# Designing a nanobody against a Lactobacillales nucleotidyltransferase family protein

Target sequence: MKIAEQDILNQFTADKDLMTILTMIRSLQLKDSWLAAGSVRNFIWNYLSNQLGFDKETDVDVIFFDPAISYEETLKIETKLKENYPNYNWELKNQVYMHIHNPNTEPYRDSRDAMSKYPERCTAIGLRLLDNDQLELFAPLMV

Starting nanobody, numbered sequentially: DVQLQASGGGSVQAGGSLRLSCVASQNISKFIGMGWYRQVPGSQRERVALILLGVELYAGSVEGRFTISRDNAKNSIYLQMNNLKPEDSAVYYCRAADDYDYWGQGTQVTVSS

The predicted pose of the binder on its target:
Amino acid sequence: MKIAEQDILNQFTADKDLMTILTMIRSLQLKDSWLAAGSVRNFIWNYLSNQLGFDKETDVDVIFFDPAISYEETLKIETKLKENYPNYNWELKNQVYMHIHNPNTEPYRDSRDAMSKYPERCTAIGLRLLDNDQLELFAPLMV
Amino acid sequence: DVQLQASGGGSVQAGGSLRLSCVASQNISKFIGMGWYRQVPGSQRERVALILLGVELYAGSVEGRFTISRDNAKNSIYLQMNNLKPEDSAVYYCRAADDYDYWGQGTQVTVSS
């Protein structure tokens, strides 16, 4: 069975939790920001397996890329996000700082660069809600 | 519908101060973020200062000179701009966000040397 990207995007649009999350990410006004990794991969996998979509037990990985926002400021925003919107397991990660855990890795250029270098192939995936209410999927390793 | 009205721009000598105000038509406590952006002709609009979930974020070029603040009772945010430089000359726009983005009409700041 062949699954078009648009069919997947239609399933994203139909999910209340996913759309709430994507709308929140857009409203944070963080540069180059995406829903990434586990939440996106798990939703697609559930759809392909004929299961119900979003799993609230999965971490909601919000990434962004902004050298002007410190690691400490990122932690403060993450804490407020968790406090104000406790229905989801938020994680907020400025990709500027994520390469420090991998000494052989160059600093990332942007969020797409960071996602493309994630160690698990199926986690190299991102999703965002654009200003025109269209969804953008970044999945360089999916065909 | 949310309306944002920015004011307080003007002309000032380098080293001077200005205070920008932005009044919202609705209660600002519901917004996830509110802040100030600026734009010079031929450039992209850039973030100057933002209150995001109560966390104050500043552009590096204004840190220590500009202060953003919020007065929920007046449905307003402010930008106190001290030690102004010619490089700060721009149109300043206030922004608020909930499920949607809202922008003010902008106020001109001109800093002469």

All structures and binding outcomes here are computed predictions, not measurements.

## Round 1: Arg95→Lys + Asp99→His

Q: Is this variant predicted to bind more strongly than the starting design?

A: No, about equally, so the start stays. In the binder's CDR3, Lys95 rests against target Gln29 as arginine did. His99 loses the backbone hydrogen bond to target Arg26, while framework Arg47 gains one to the target's Gln29 backbone, perhaps compensating.

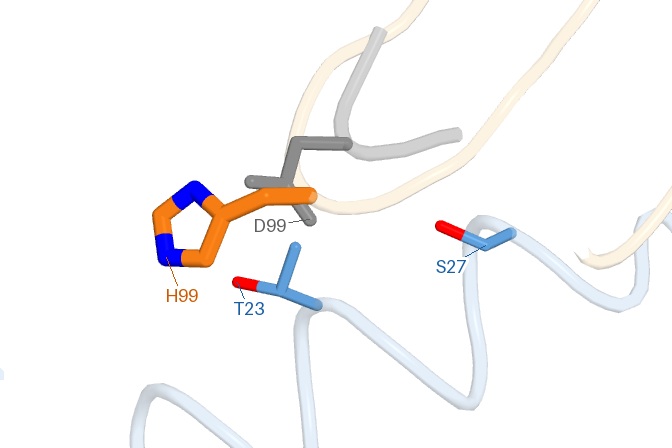
Asp99→His near target Thr23 and Ser27, with the old side chain gray, the new one orange and target residues blue. In every panel, a dashed line is a polar contact in that particular model; the text counts only contacts that most of the models share.

## Round 2: Glu56→Leu + Asp98→Gly

Q: Should I prioritize this pair for synthesis?

A: Yes, predicted binding rises greatly, making this the best design so far. Both mutations remove a negative charge, but the contacts leave the gain unexplained. CDR2 position 56 still only grazes target Glu73, and CDR3 position 98 keeps its backbone hydrogen bond to target Ser27.

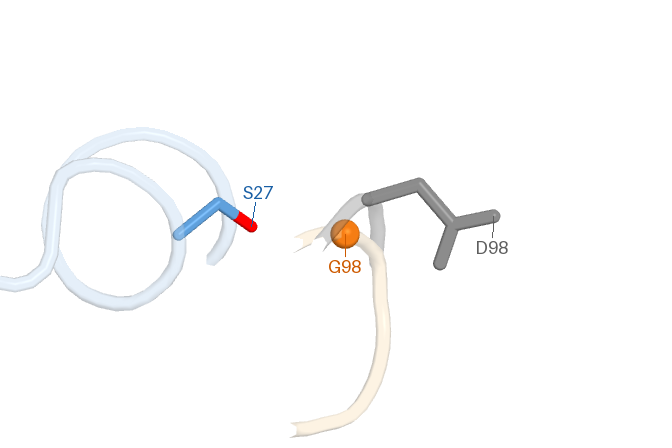
Asp98→Gly beside target Ser27.

## Round 3: Leu57→Phe + Arg95→Val

Q: Would you expect these mutations to help engage the target?

A: No, they should hinder it badly, and the model cannot place the binder reliably. Leu57 lay against target Ile69, Glu73 and Ile77, where a ring may not fit. Valine cannot reproduce Arg95's side-chain hydrogen bond to target Gln29.

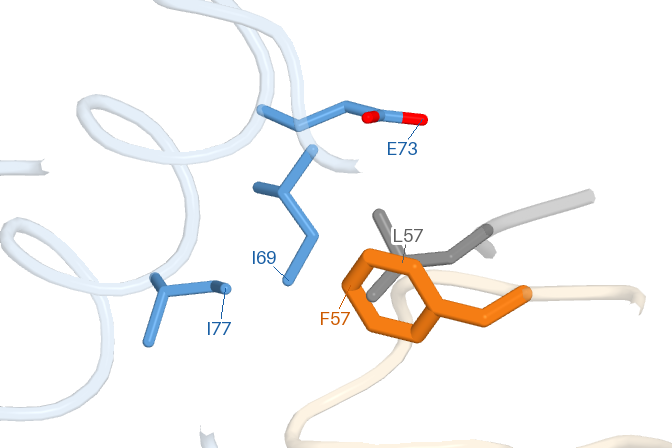
Leu57→Phe with target Ile69, Glu73 and Ile77.

## Round 4: Leu56→Phe + Arg95→Tyr

Q: Keep or toss, going by predicted binding?

A: Toss; it worsens sharply. Phe56 remains peripheral. Tyr95 touches target Gln29 without arginine's hydrogen bond, and binder Ala97 loses contact with that glutamine, suggesting the ring disturbs this polar site.

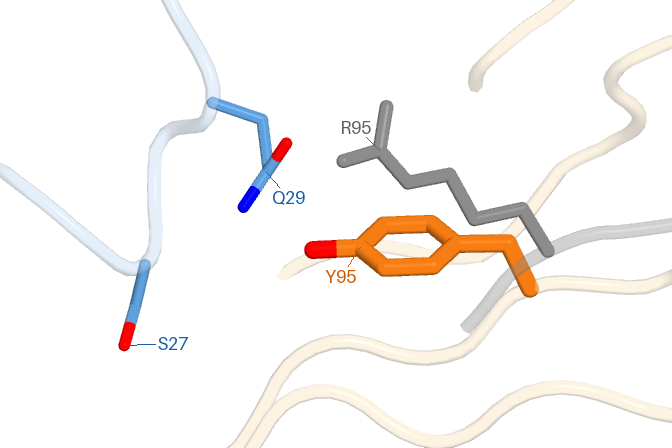
Arg95→Tyr with target Ser27 and Gln29.

## Round 5: Ile32→Thr + Leu53→Lys + Leu56→Val

Q: Does this set raise, lower or preserve predicted binding?

A: It lowers it greatly, leaving no dependable pose. CDR1 Ile32 sat against target Ser27 and Leu28, and CDR2 Leu53 against target Lys80 and Leu81. Both become more polar, and Lys53 may repel Lys80. Position 56 had little contact to lose.

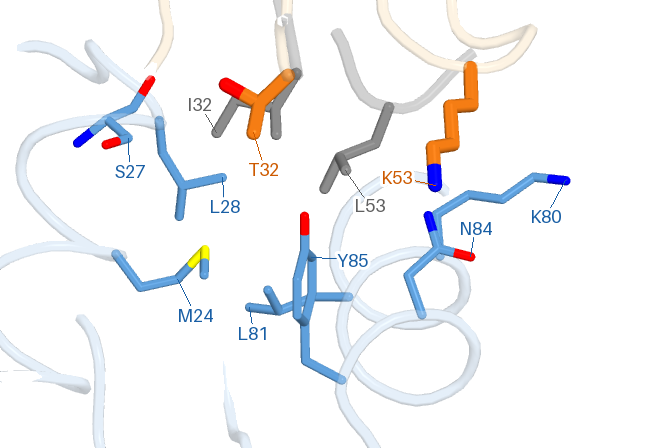
Leu53→Lys and Ile32→Thr laid onto the earlier pose, near target Ser27, Leu28, Lys80 and Leu81.

## Round 6: Leu53→Ile + Ala97→Leu + Asp101→Tyr

Q: Is this a stronger predicted binder than the best design so far?

A: No, weaker. Ile53 additionally reaches target Ile77, but binder Leu52 loses it. Leu97 still meets target Gln29, and CDR3 Tyr101 adds hydrogen bonds to target Asp131 and the Arg26 backbone. These added contacts do not explain the decline.

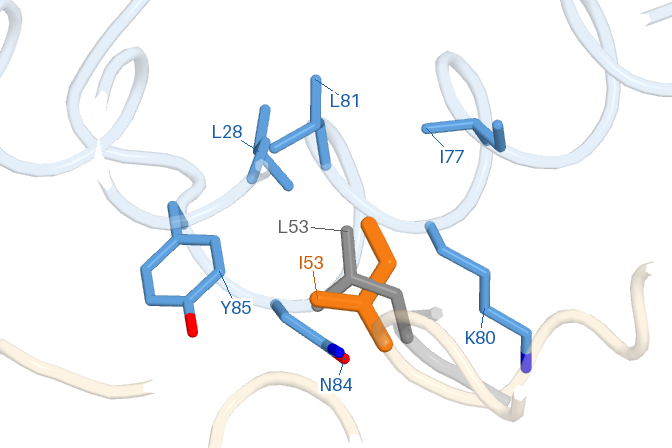
Leu53→Ile with target Ile77, Lys80 and Leu81.

## Round 7: Ile32→Leu + Leu53→Trp

Q: Does this pair deserve priority?

A: No, predicted binding falls. Leu32 trades target Leu28 for Tyr85, while Trp53 spreads onto target Leu28, Asn84 and Tyr85. Binder Val55 loses target Lys76, and Arg95 its hydrogen bond to target Gln29, so the large ring may shift the binder.

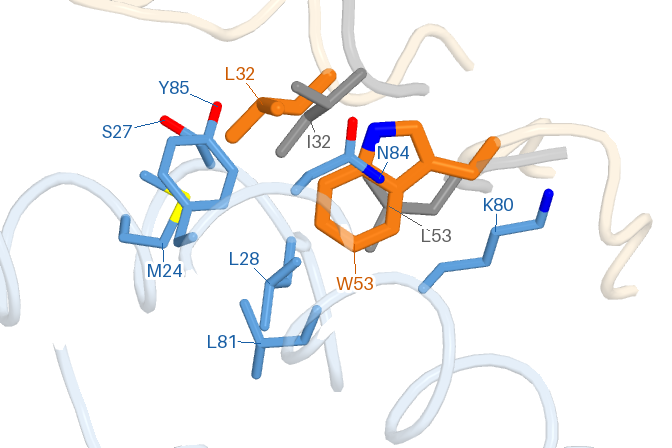
Leu53→Trp and Ile32→Leu near target Leu28, Asn84 and Tyr85.

## Round 8: Leu52→Phe + Leu57→Asp + Gly98→Met

Q: Should these mutations help the binder engage?

A: No, they are expected to hinder it severely, and no credible pose emerges. CDR2 Leu52 nestled against target Leu28, Leu30 and Ile77, where phenylalanine may be too bulky. Asp57 would put an acid near target Glu73. Met98's part is unclear.

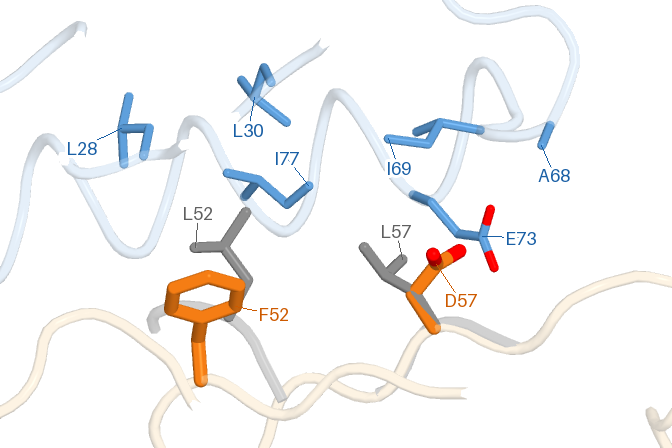
Leu52→Phe and Leu57→Asp laid onto the earlier pose, near target Leu28, Leu30, Glu73 and Ile77.

## Round 9: Ile32→Tyr + Gly98→Gln

Q: For binding, keep or toss?

A: Toss; predicted binding worsens. Tyr32 gains target Met24 and Tyr85 but gives up Leu28, possibly fitting less snugly than isoleucine. Gln98 preserves the backbone hydrogen bond to target Ser27.

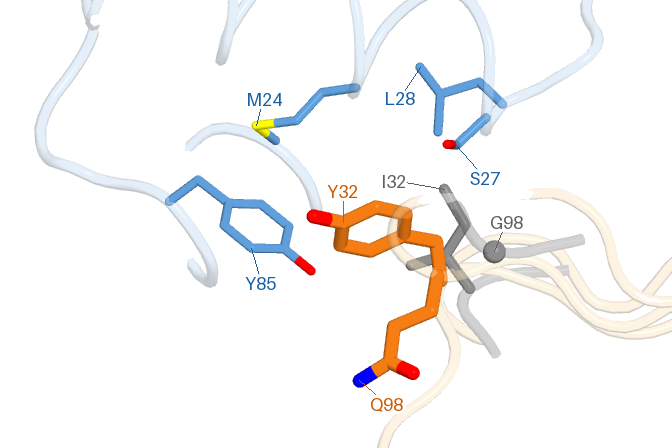
Ile32→Tyr and Gly98→Gln with target Met24, Ser27, Leu28 and Tyr85.

## Round 10: Leu53→Arg + Leu57→Phe + Ala97→Phe

Q: Is predicted binding raised, lowered or preserved?

A: Greatly lowered, with no trustworthy placement. Arg53 would bring positive charge toward target Lys80, while rings replace Leu57 near target Ile69 and little Ala97 beside target Gln29. Repulsion or crowding could be responsible.

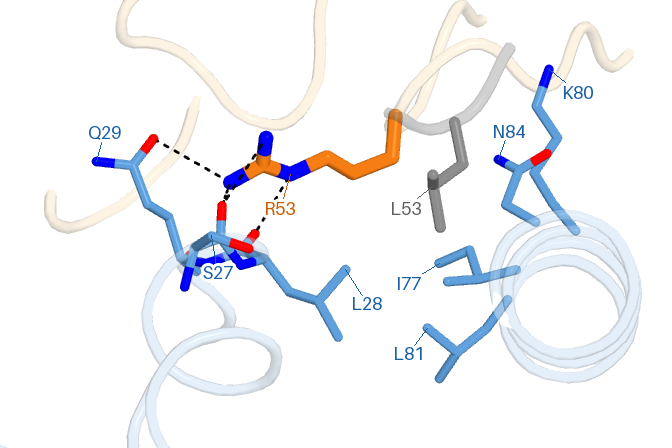
Leu53→Arg near target Lys80 and Leu81.

## Round 11: Leu57→Tyr + Asp99→Gln

Q: Does the model rate this variant a stronger binder?

A: No, far weaker, and its position is uncertain. Asp99 only brushed target Arg26 and Ser27, so suspicion falls on Tyr57. Like phenylalanine, it may be too large for the surface around target Ile69 and Ile77.

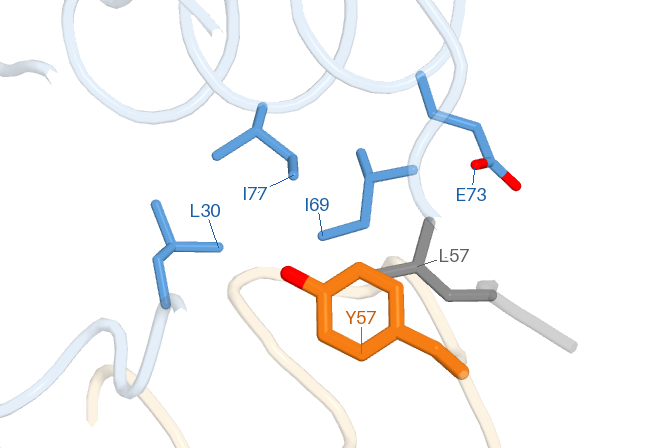
Leu57→Tyr with target Ile69, Glu73 and Ile77.

## Round 12: Ser29→Asp + Leu57→Ile + Gly98→Lys

Q: Should I put this set first in line?

A: There is no particular reason to; predicted binding is about unchanged, so it is set aside. CDR1 position 29 makes no lasting contact either way. Ile57 retains only target Ile69. Lys98 keeps the bond to target Ser27, as expected for a backbone interaction.

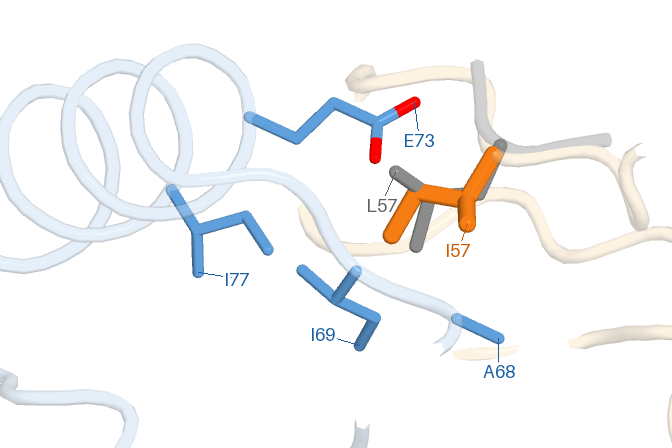
Leu57→Ile near target Ile69, Glu73 and Ile77.

## Round 13: Leu57→Ile + Asp101→Ser

Q: Would you expect this pair to aid engagement?

A: Yes, it should help, and it becomes the best design so far. Ile57 now rests on target Glu73 alone. Ser101 loses aspartate's hydrogen bond to target Gln29, but binder Tyr100 gains contact with target Arg26 and a hydrogen bond to target Asp133. Removing an acid near target Asp131 may help, though neither mutation is tested alone.

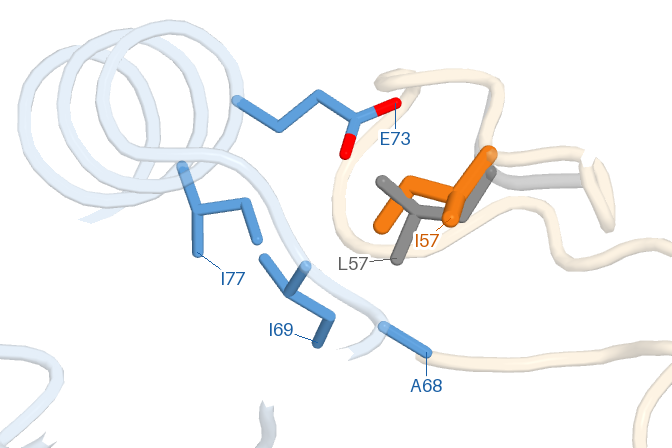
Leu57→Ile with target Ala68, Ile69, Glu73 and Ile77.

## Round 14: Leu52→His + Val55→Leu

Q: Keep or toss these two?

A: Toss; predicted binding drops steeply, without a reliable pose. Histidine puts a polar ring where Leu52 met hydrophobic target Leu28 and Ile77. Leu55 may also crowd target Lys76 and Ile77, against which valine sat in CDR2.

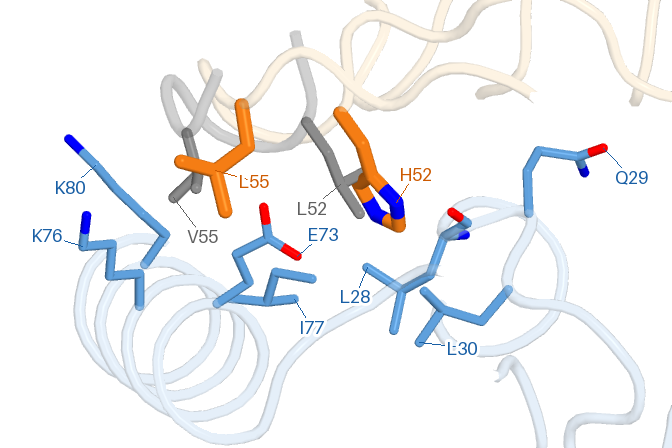
Leu52→His and Val55→Leu near target Leu28, Lys76 and Ile77.

## Round 15: Leu52→Met + Leu53→Ile

Q: Do these mutations raise, lower or preserve modelled binding?

A: They lower it sharply, and the pose is unresolved. The leucines covered target Leu28, Ile77, Lys80 and Leu81. Both replacements are hydrophobic too, which suggests that shape matters: methionine is longer, and isoleucine branches nearer the backbone.

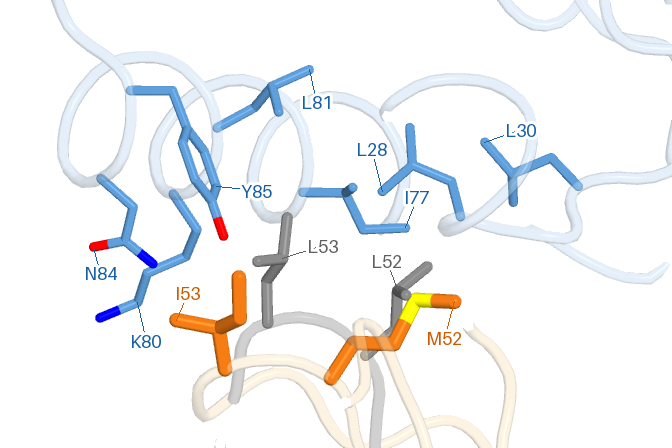
Leu53→Ile and Leu52→Met laid onto the earlier pose, near target Leu28, Ile77, Lys80 and Leu81.

## Round 16: Leu53→Phe + Ile57→Val

Q: Is this variant predicted to outdo the best design so far?

A: No, it is roughly equivalent and is not carried forward. Phe53 keeps target Lys80 and Leu81 and adds Asn84 and Tyr85. Val57 moves from target Glu73 to Ala68 and Ile69. Losses elsewhere, including binder Val55's contact with target Lys76, may offset the gains.

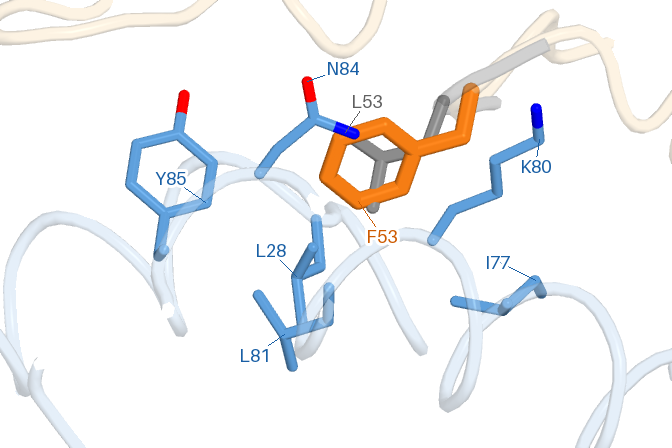
Leu53→Phe with target Lys80, Leu81, Asn84 and Tyr85.

## Round 17: Lys30→Ile + Gly33→Ser + Leu52→Val

Q: Should I prioritize this combination?

A: Yes, predicted binding rises, and all three are kept. In CDR1, Gly33 had no stable contact, whereas Ser33 hydrogen-bonds to target Gln29 and the Ser27 backbone. Framework Tyr37 and Arg47 also bond to Gln29, though Arg95 no longer does. Val52 retains target Leu28 and Ile77, and position 30 remains without steady contact. Serine's small hydroxyl group is a plausible contributor, but its effect is not isolated.

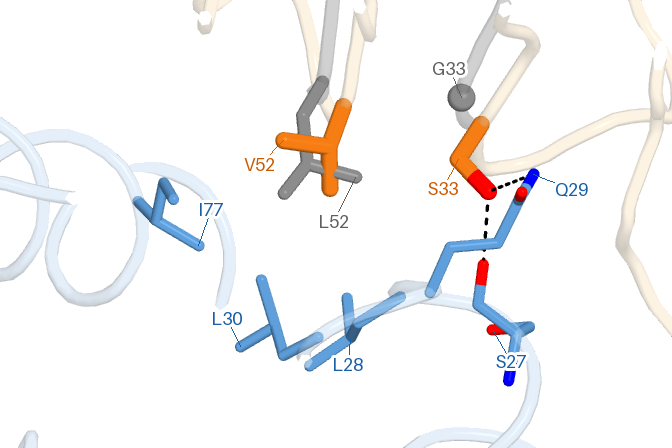
Leu52→Val and Gly33→Ser with target Ser27, Leu28, Gln29 and Ile77.

## The final design

The best design overall combines the mutations of rounds 2, 13 and 17. It is predicted to bind far better than the start, with a confidently modelled interface.

Final sequence: DVQLQASGGGSVQAGGSLRLSCVASQNISIFISMGWYRQVPGSQRERVALIVLGVLIYAGSVEGRFTISRDNAKNSIYLQMNNLKPEDSAVYYCRAAGDYSYWGQGTQVTVSS

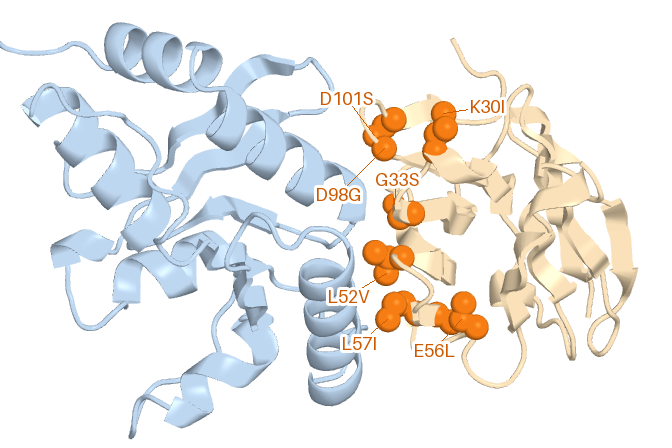
The final complex, with the target pale blue, the binder pale orange and side chains that differ from the start as orange spheres.

## What this target wants

The predictions favor aliphatic side chains on the target's helical surface around Leu28, Lys76, Ile77, Lys80 and Leu81. Binder Val52, Leu53, Val55 and Ile57 cover this region and its edge, while Ile32 meets target Met24, Ser27 and Tyr85. Phenylalanine at 53 and valine at 57 appear tolerated together.

Around target Gln29, they favor hydrogen-bonding partners at binder positions 33, 37 and 47, with Leu50 and Ala97 packed alongside. Binder Arg47 and Arg95 form salt bridges with target Asp66 and Asp131, and Asp99 makes a backbone hydrogen bond to target Arg26. Variants that shed acids at 56, 98 and 101 are among those favored.

The predictions disfavor variants with rings or methionine at 52, rings or aspartate at 57, positive charge or isoleucine at 53, larger residues at 97, valine or tyrosine at 95, or any of the tested replacements for Ile32. Because mutations always come in groups, these are trends rather than individual effects.